Side-chain swaps in an antibody Fv against a Bacillaceae N-acetyltransferase family protein

The site on this N-acetyltransferase family protein from Bacillaceae poses a mixed chemical problem. Its largely helical surface sets small hydroxyl groups and nonpolar side chains among charges of both signs, so a binder must cover the greasy parts without stranding the polar ones. Nothing here is measured: all structures and binding effects are computed predictions.

Target sequence, possibly one domain of the protein: MSVYVSQKSNGKGIGSTLLQHLIEVSEKNGYWMLQGGIFPENTRSLLLHKKCGFREVGRRERIGKMDGVWRDTILVERRSSKVGIT

Starting Fv: VH: QVQLKESGPGLVAPSQSLSITCTVSGFLLTRAIVNWIRQPPGKGLEWLGMIFRLGTTLYNSALKSRLSITKDNSKSQVFLKMNSLQTDDTARYYCARIDGKTPSGDAIEYWGQGTLVTVSA VL: DIQMTQTTSSLSASLGDRVTISCRASHDVYDDFNWYQQKPDGTLKLLIYYADNLHSGVPSRFSGSGSGTDYSLTISNLEQEDVATYFCQQHLDVTLTFGGGTKLEIK

HC and LC mark the binder's heavy and light chains. Numbering runs sequentially along each chain and follows no antibody scheme.

Trial 1. The swap is LC D32→E, in CDR-L1, where the aspartate forms a salt bridge with target R44. Following this swap, the binder is predicted to bind far less tightly than the starting design. The variant has no reliable pose. Since the charge is preserved, the extra methylene probably puts the carboxylate in an unsuitable place.

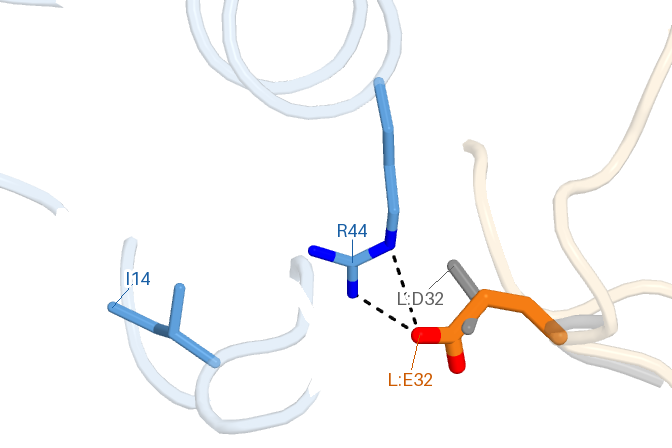
LC D32→E beside target I14 and R44, with the old side chain gray, the new one orange and target residues blue. Only one of the repeated predictions is pictured each time, with dashes for its possible hydrogen bonds; the text counts only contacts that most of the models share.

Trial 2. HC F52→N/LC D32→A replaces a CDR-H2 ring that lies against target T17, Q20 and H21, along with the partner of target R44. In the modelled complex, the pair strongly reduces affinity. No dependable binding geometry emerges. Both a broad packing surface and a salt bridge are removed, and either loss could be responsible.

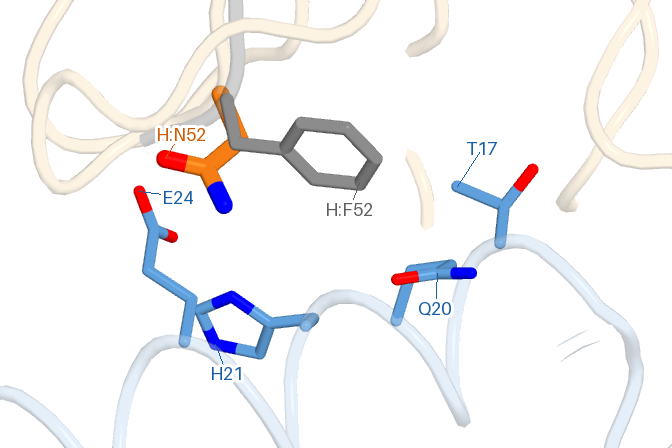
HC F52→N near target T17, Q20, H21 and E24, with the variant laid onto the earlier design's pose.

Trial 3. LC Y30→L exchanges the CDR-L1 tyrosine that rests against target R44. The variant shows much poorer predicted binding, and its placement on the target is uncertain. A flat aromatic ring suits the side of an arginine, and branched leucine presumably cannot supply the same surface.

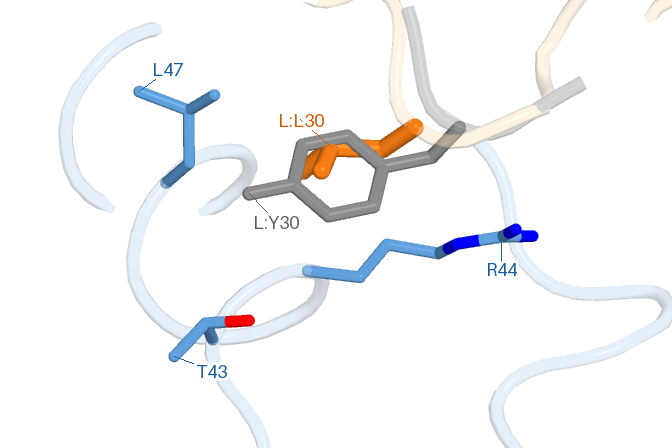
LC Y30→L near target T43, R44 and L47.

Trial 4. In HC G100→I/LC V94→L, the CDR-H3 glycine has no lasting target contact, while the CDR-L3 valine touches target S16 and Q20. With these swaps, the binder is expected to bind more tightly, and it becomes the best design so far. HC I100 reaches target T17, L18 and H21, and LC L94 keeps the valine's partners. Newly buried nonpolar surface is a plausible cause, though neither swap is tested alone.

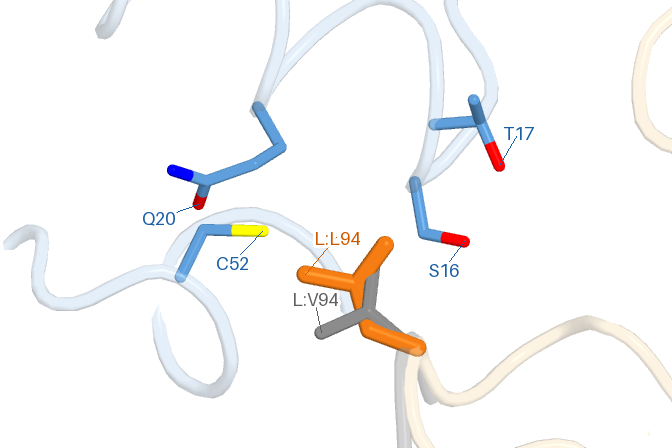
LC V94→L among target S16, T17, Q20 and C52.

Trial 5. HC R53→N/LC D93→R changes a CDR-H2 arginine that packs against and hydrogen-bonds to target H21, and a CDR-L3 aspartate salt-bridged to target K51. The combination is computed to lower affinity sharply relative to the best design so far. It yields no trustworthy pose. Putting a positive charge opposite the lysine is the obvious suspect, but the HC swap may contribute.

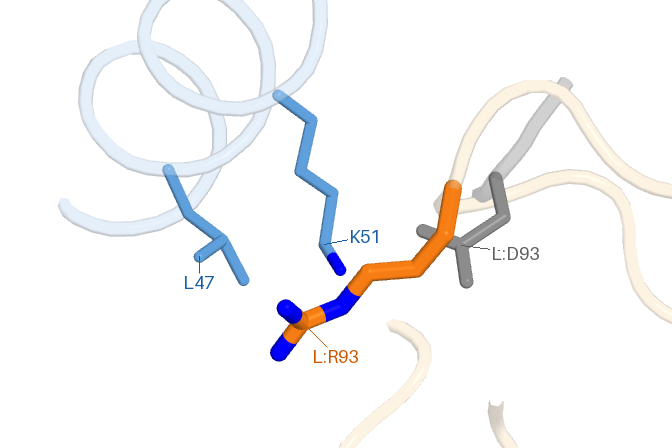
LC D93→R near target L47 and K51, with the variant laid onto the earlier design's pose.

Trial 6. HC I33→L/I100→E alters a CDR-H1 isoleucine that only grazes target T17 and the CDR-H3 isoleucine covering target T17, L18 and H21. This variant shows poorer predicted binding. HC L33 now packs against T17, while HC E100 keeps T17 and L18 but loses H21. A carboxylate may be costly to bury beside the target's leucine, although the two effects are not separated.

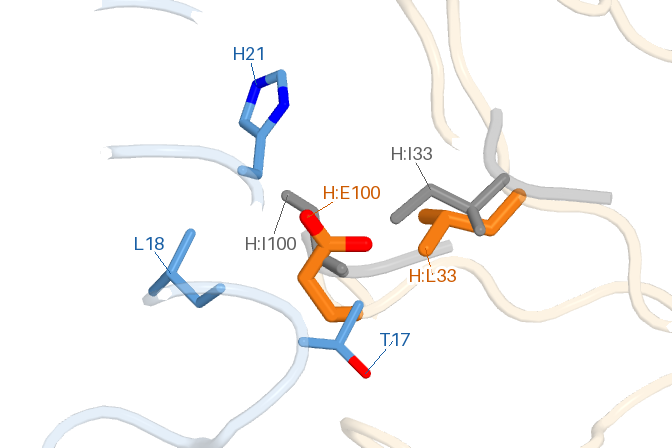
HC I33→L/I100→E around target T17, L18 and H21.

Trial 7. HC I98→D/D106→Y lies wholly in CDR-H3. The isoleucine brushes target T17; the aspartate packs against T17 and hydrogen-bonds to its side chain and to the backbone of target S16 and T17. After these swaps, the binder is predicted to bind far more weakly, with no credible pose. A carboxylate suits exposed backbone NH groups near the start of a helix, a role tyrosine is unlikely to fill. The new charge at HC 98 could also hurt.

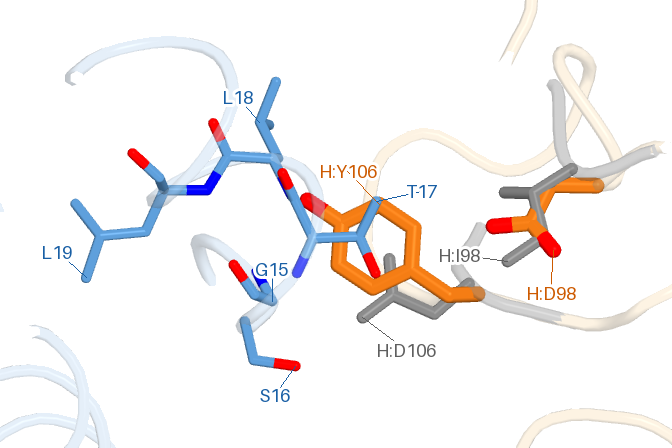
HC I98→D/D106→Y near target G15, S16, T17 and L18, with the variant laid onto the earlier design's pose.

Trial 8. HC L58→I changes a CDR-H2 residue in marginal contact with target Q20. The swap is roughly neutral for computed affinity and is not kept. Isoleucine touches Q20 just as lightly, so the branching of this side chain seems to matter little.

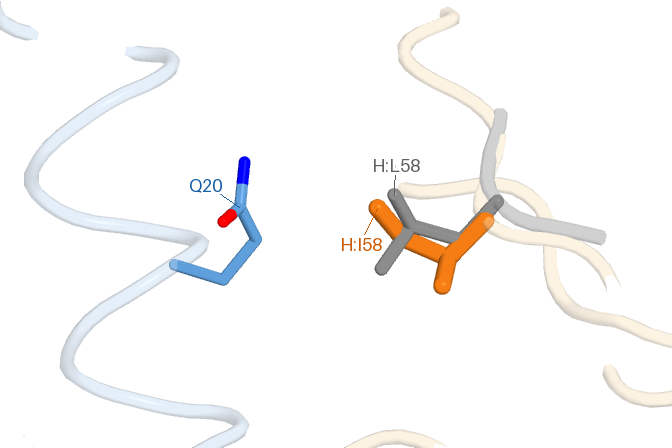
HC L58→I beside target Q20.

Trial 9. HC F52→W/LC Y30→R replaces the ring over target T17, Q20 and H21 and the ring against target R44. Predicted binding is much poorer, and the variant cannot be placed with confidence. Tryptophan may be too bulky for its spot, while the new arginine would face a like charge. The blame cannot be divided.

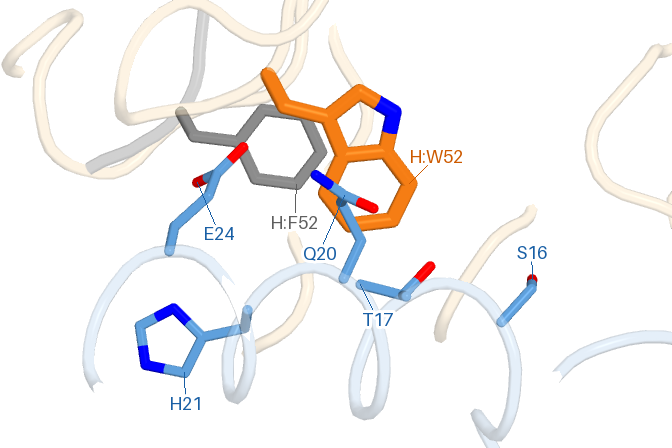
HC F52→W near target S16, T17, Q20, H21 and E24.

Trial 10. HC T56→S trims a CDR-H2 threonine that packs against target E24 and hydrogen-bonds to it through both backbone and side chain. The binder is expected to bind about as tightly as the best design so far, which stays in place. Serine preserves all of these interactions, suggesting that the methyl group is dispensable. Elsewhere, HC L58 settles against target Q20, while LC L92 and L94 lose contacts with target S16.

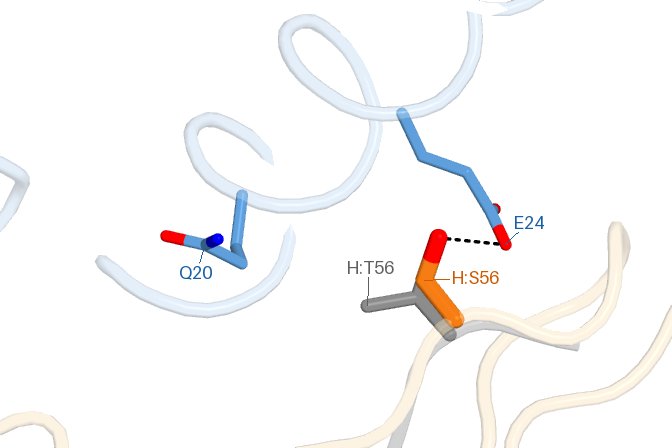
HC T56→S beside target Q20 and E24.

Trial 11. HC G55→S/LC Y30→Q changes a CDR-H2 glycine whose backbone hydrogen-bonds to target E24, and the tyrosine against target R44. Together they cause a large drop in modelled affinity and leave no well-defined pose. Serine might strain the loop, but every replacement tried for LC Y30 belongs to a variant that fares badly, so losing the ring may be enough.

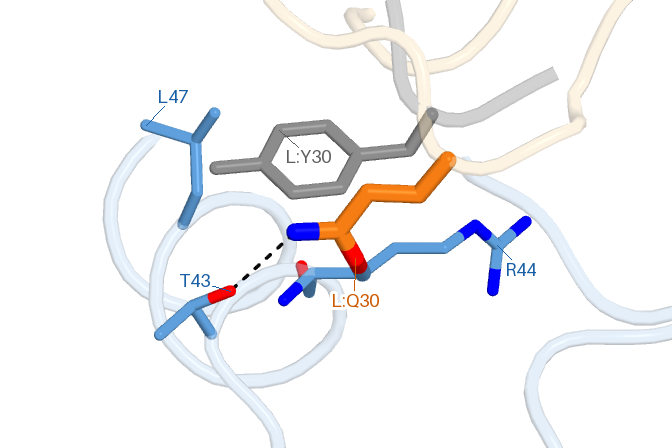
LC Y30→Q near target T43, R44 and L47.

Trial 12. HC R53→P removes the arginine that lies against target H21 and hydrogen-bonds to it. The variant shows better predicted binding and becomes the best design so far. Proline keeps the packing without the hydrogen bond, and LC L92 gains contact with target L48. The ring may steady CDR-H2 in a useful shape, which neither arginine nor the asparagine of trial 5 would enforce.

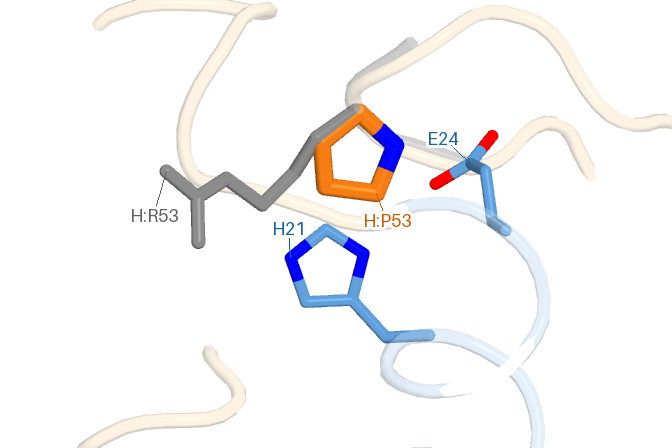
HC R53→P beside target H21 and E24.

Trial 13. HC I33→D replaces an isoleucine that now packs against target T17. Following this swap, the binder is predicted to bind far less tightly. The aspartate only skims target T17 and H21, and HC F52 and D106 also stop packing against T17, although LC H91 gains a hydrogen bond to it. A charge here apparently disrupts the close fit around the threonine.

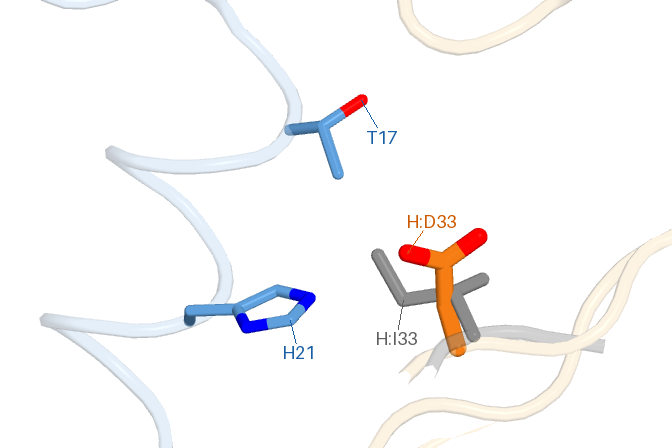
HC I33→D near target T17 and H21.

Trial 14. HC F52→Y/L54→E alters the ring over target T17, Q20 and H21, and a CDR-H2 leucine that contacts target E24, V25 and K28 and hydrogen-bonds to E24 through its backbone. In the computed complex, the pair is strongly affinity-reducing. HC Y52 adds a hydrogen bond to the T17 backbone and HC E54 one to H21, but the backbone bonds from HC 54, 55 and 56 to E24 all disappear. The new acid may repel E24, at a cost that new contacts here and elsewhere do not repay. The tyrosine's share is unknown.

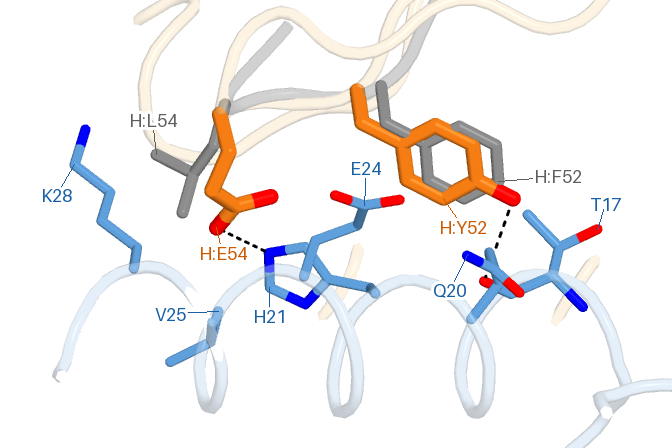
HC F52→Y/L54→E along target T17, Q20, H21, E24, V25 and K28.

Trial 15. HC T56→R replaces the threonine whose backbone and hydroxyl both bond to target E24. Predicted binding is essentially unchanged, and the swap is not carried forward. Arginine keeps the backbone bond and packing, and trades the side-chain bond to E24 for one to target Q20, but approaches the positive target R78 and K82. HC F52 and L58 gain contacts while LC L92 and L94 lose some. Taken with the serine result, this suggests that the backbone matters more here than the side chain.

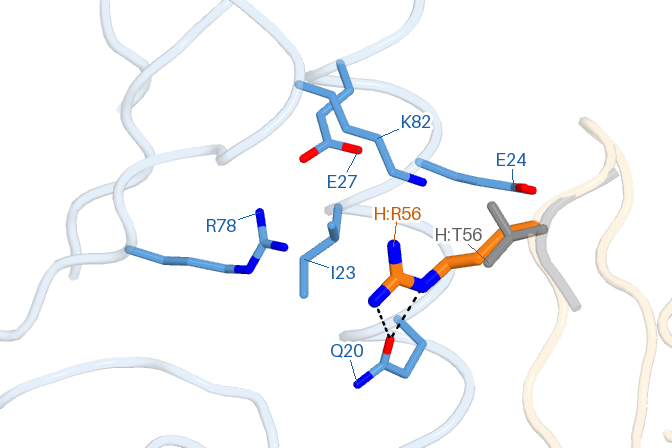
HC T56→R among target Q20, E24, R78 and K82.

Trial 16. HC L54→V/LC D32→W changes the leucine spanning target E24, V25 and K28 and the aspartate paired with target R44. With both swaps, the binder is expected to bind much less tightly. Valine retains the packing, but the backbone bonds from HC 54–56 to E24 are again lost. Tryptophan contacts target I14, G15 and L48 and gives up the salt bridge. The added nonpolar surface seems a poor exchange for these polar anchors.

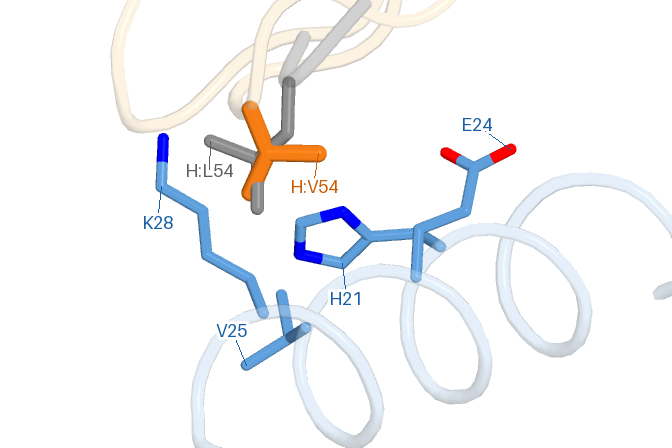
HC L54→V near target H21, E24, V25 and K28.

Trial 17. HC I33→V/LC L96→R shortens the isoleucine against target T17 and replaces a CDR-L3 leucine with no persistent target contact. The pair is predicted to enhance affinity and is kept. Valine still packs against T17, and arginine hydrogen-bonds to target S16 and T17. HC F52, HC L58 and LC L92 pick up contacts with target E24, Q20 and K51, respectively. HC G55 loses its bond to E24, and HC D106 loses a bond to S16 and its packing on T17. The arginine's reach to these polar residues plausibly helps, but its effect is not isolated.

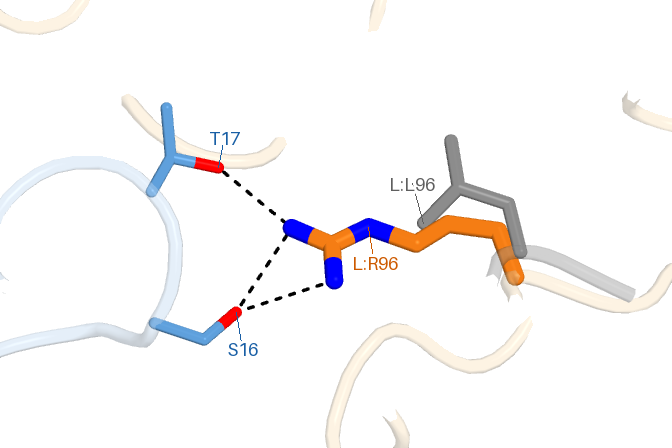
LC L96→R beside target S16 and T17.

The best design overall carries HC I33→V/R53→P/G100→I and LC V94→L/L96→R. It is predicted to bind far better than the start, with a confidently modelled interface.

Final Fv: VH: QVQLKESGPGLVAPSQSLSITCTVSGFLLTRAVVNWIRQPPGKGLEWLGMIFPLGTTLYNSALKSRLSITKDNSKSQVFLKMNSLQTDDTARYYCARIDIKTPSGDAIEYWGQGTLVTVSA VL: DIQMTQTTSSLSASLGDRVTISCRASHDVYDDFNWYQQKPDGTLKLLIYYADNLHSGVPSRFSGSGSGTDYSLTISNLEQEDVATYFCQQHLDLTRTFGGGTKLEIK

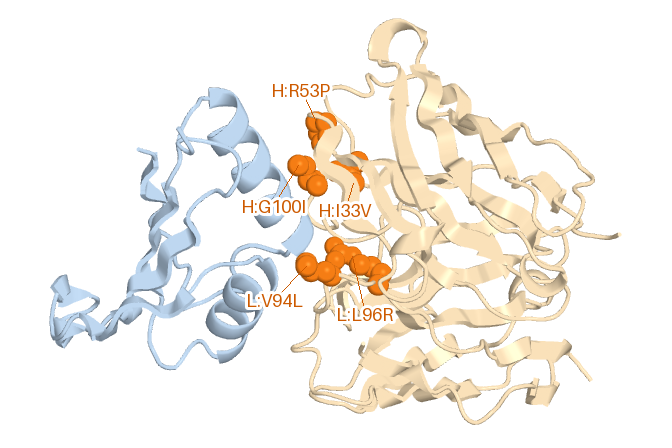
The whole final complex, with the target pale blue, the binder pale orange and side chains that differ from the start as orange spheres.

Against this target, the predictions favor nonpolar cover along the helix bearing T17 and H21: a small aliphatic residue at HC 33, phenylalanine at HC 52, proline at HC 53 and isoleucine at HC 100. Farther along, they favor leucine at HC 54 over target V25 and K28, with the CDR-H2 backbone bonded to target E24. HC 56 and 58 tolerate the alternatives tried.

Around target S16 and T17, the favored partners are polar: HC D106, LC R96 and the backbone of LC H91. Target R44 is best served by the ring of LC Y30 and the short acid LC D32. Target K51 pairs with LC D93, flanked in the final model by LC L92 and L94.

The predictions argue most directly against lengthening LC D32, replacing LC Y30 with leucine, or putting an acid at HC 33. Paired swaps also caution against acids at HC 54, 98 and 100, positive charges facing target R44 or K51, and replacing HC F52 or D106. Extra contacts are not expected to help if they come at the expense of the R44 salt bridge or the backbone's hold on E24.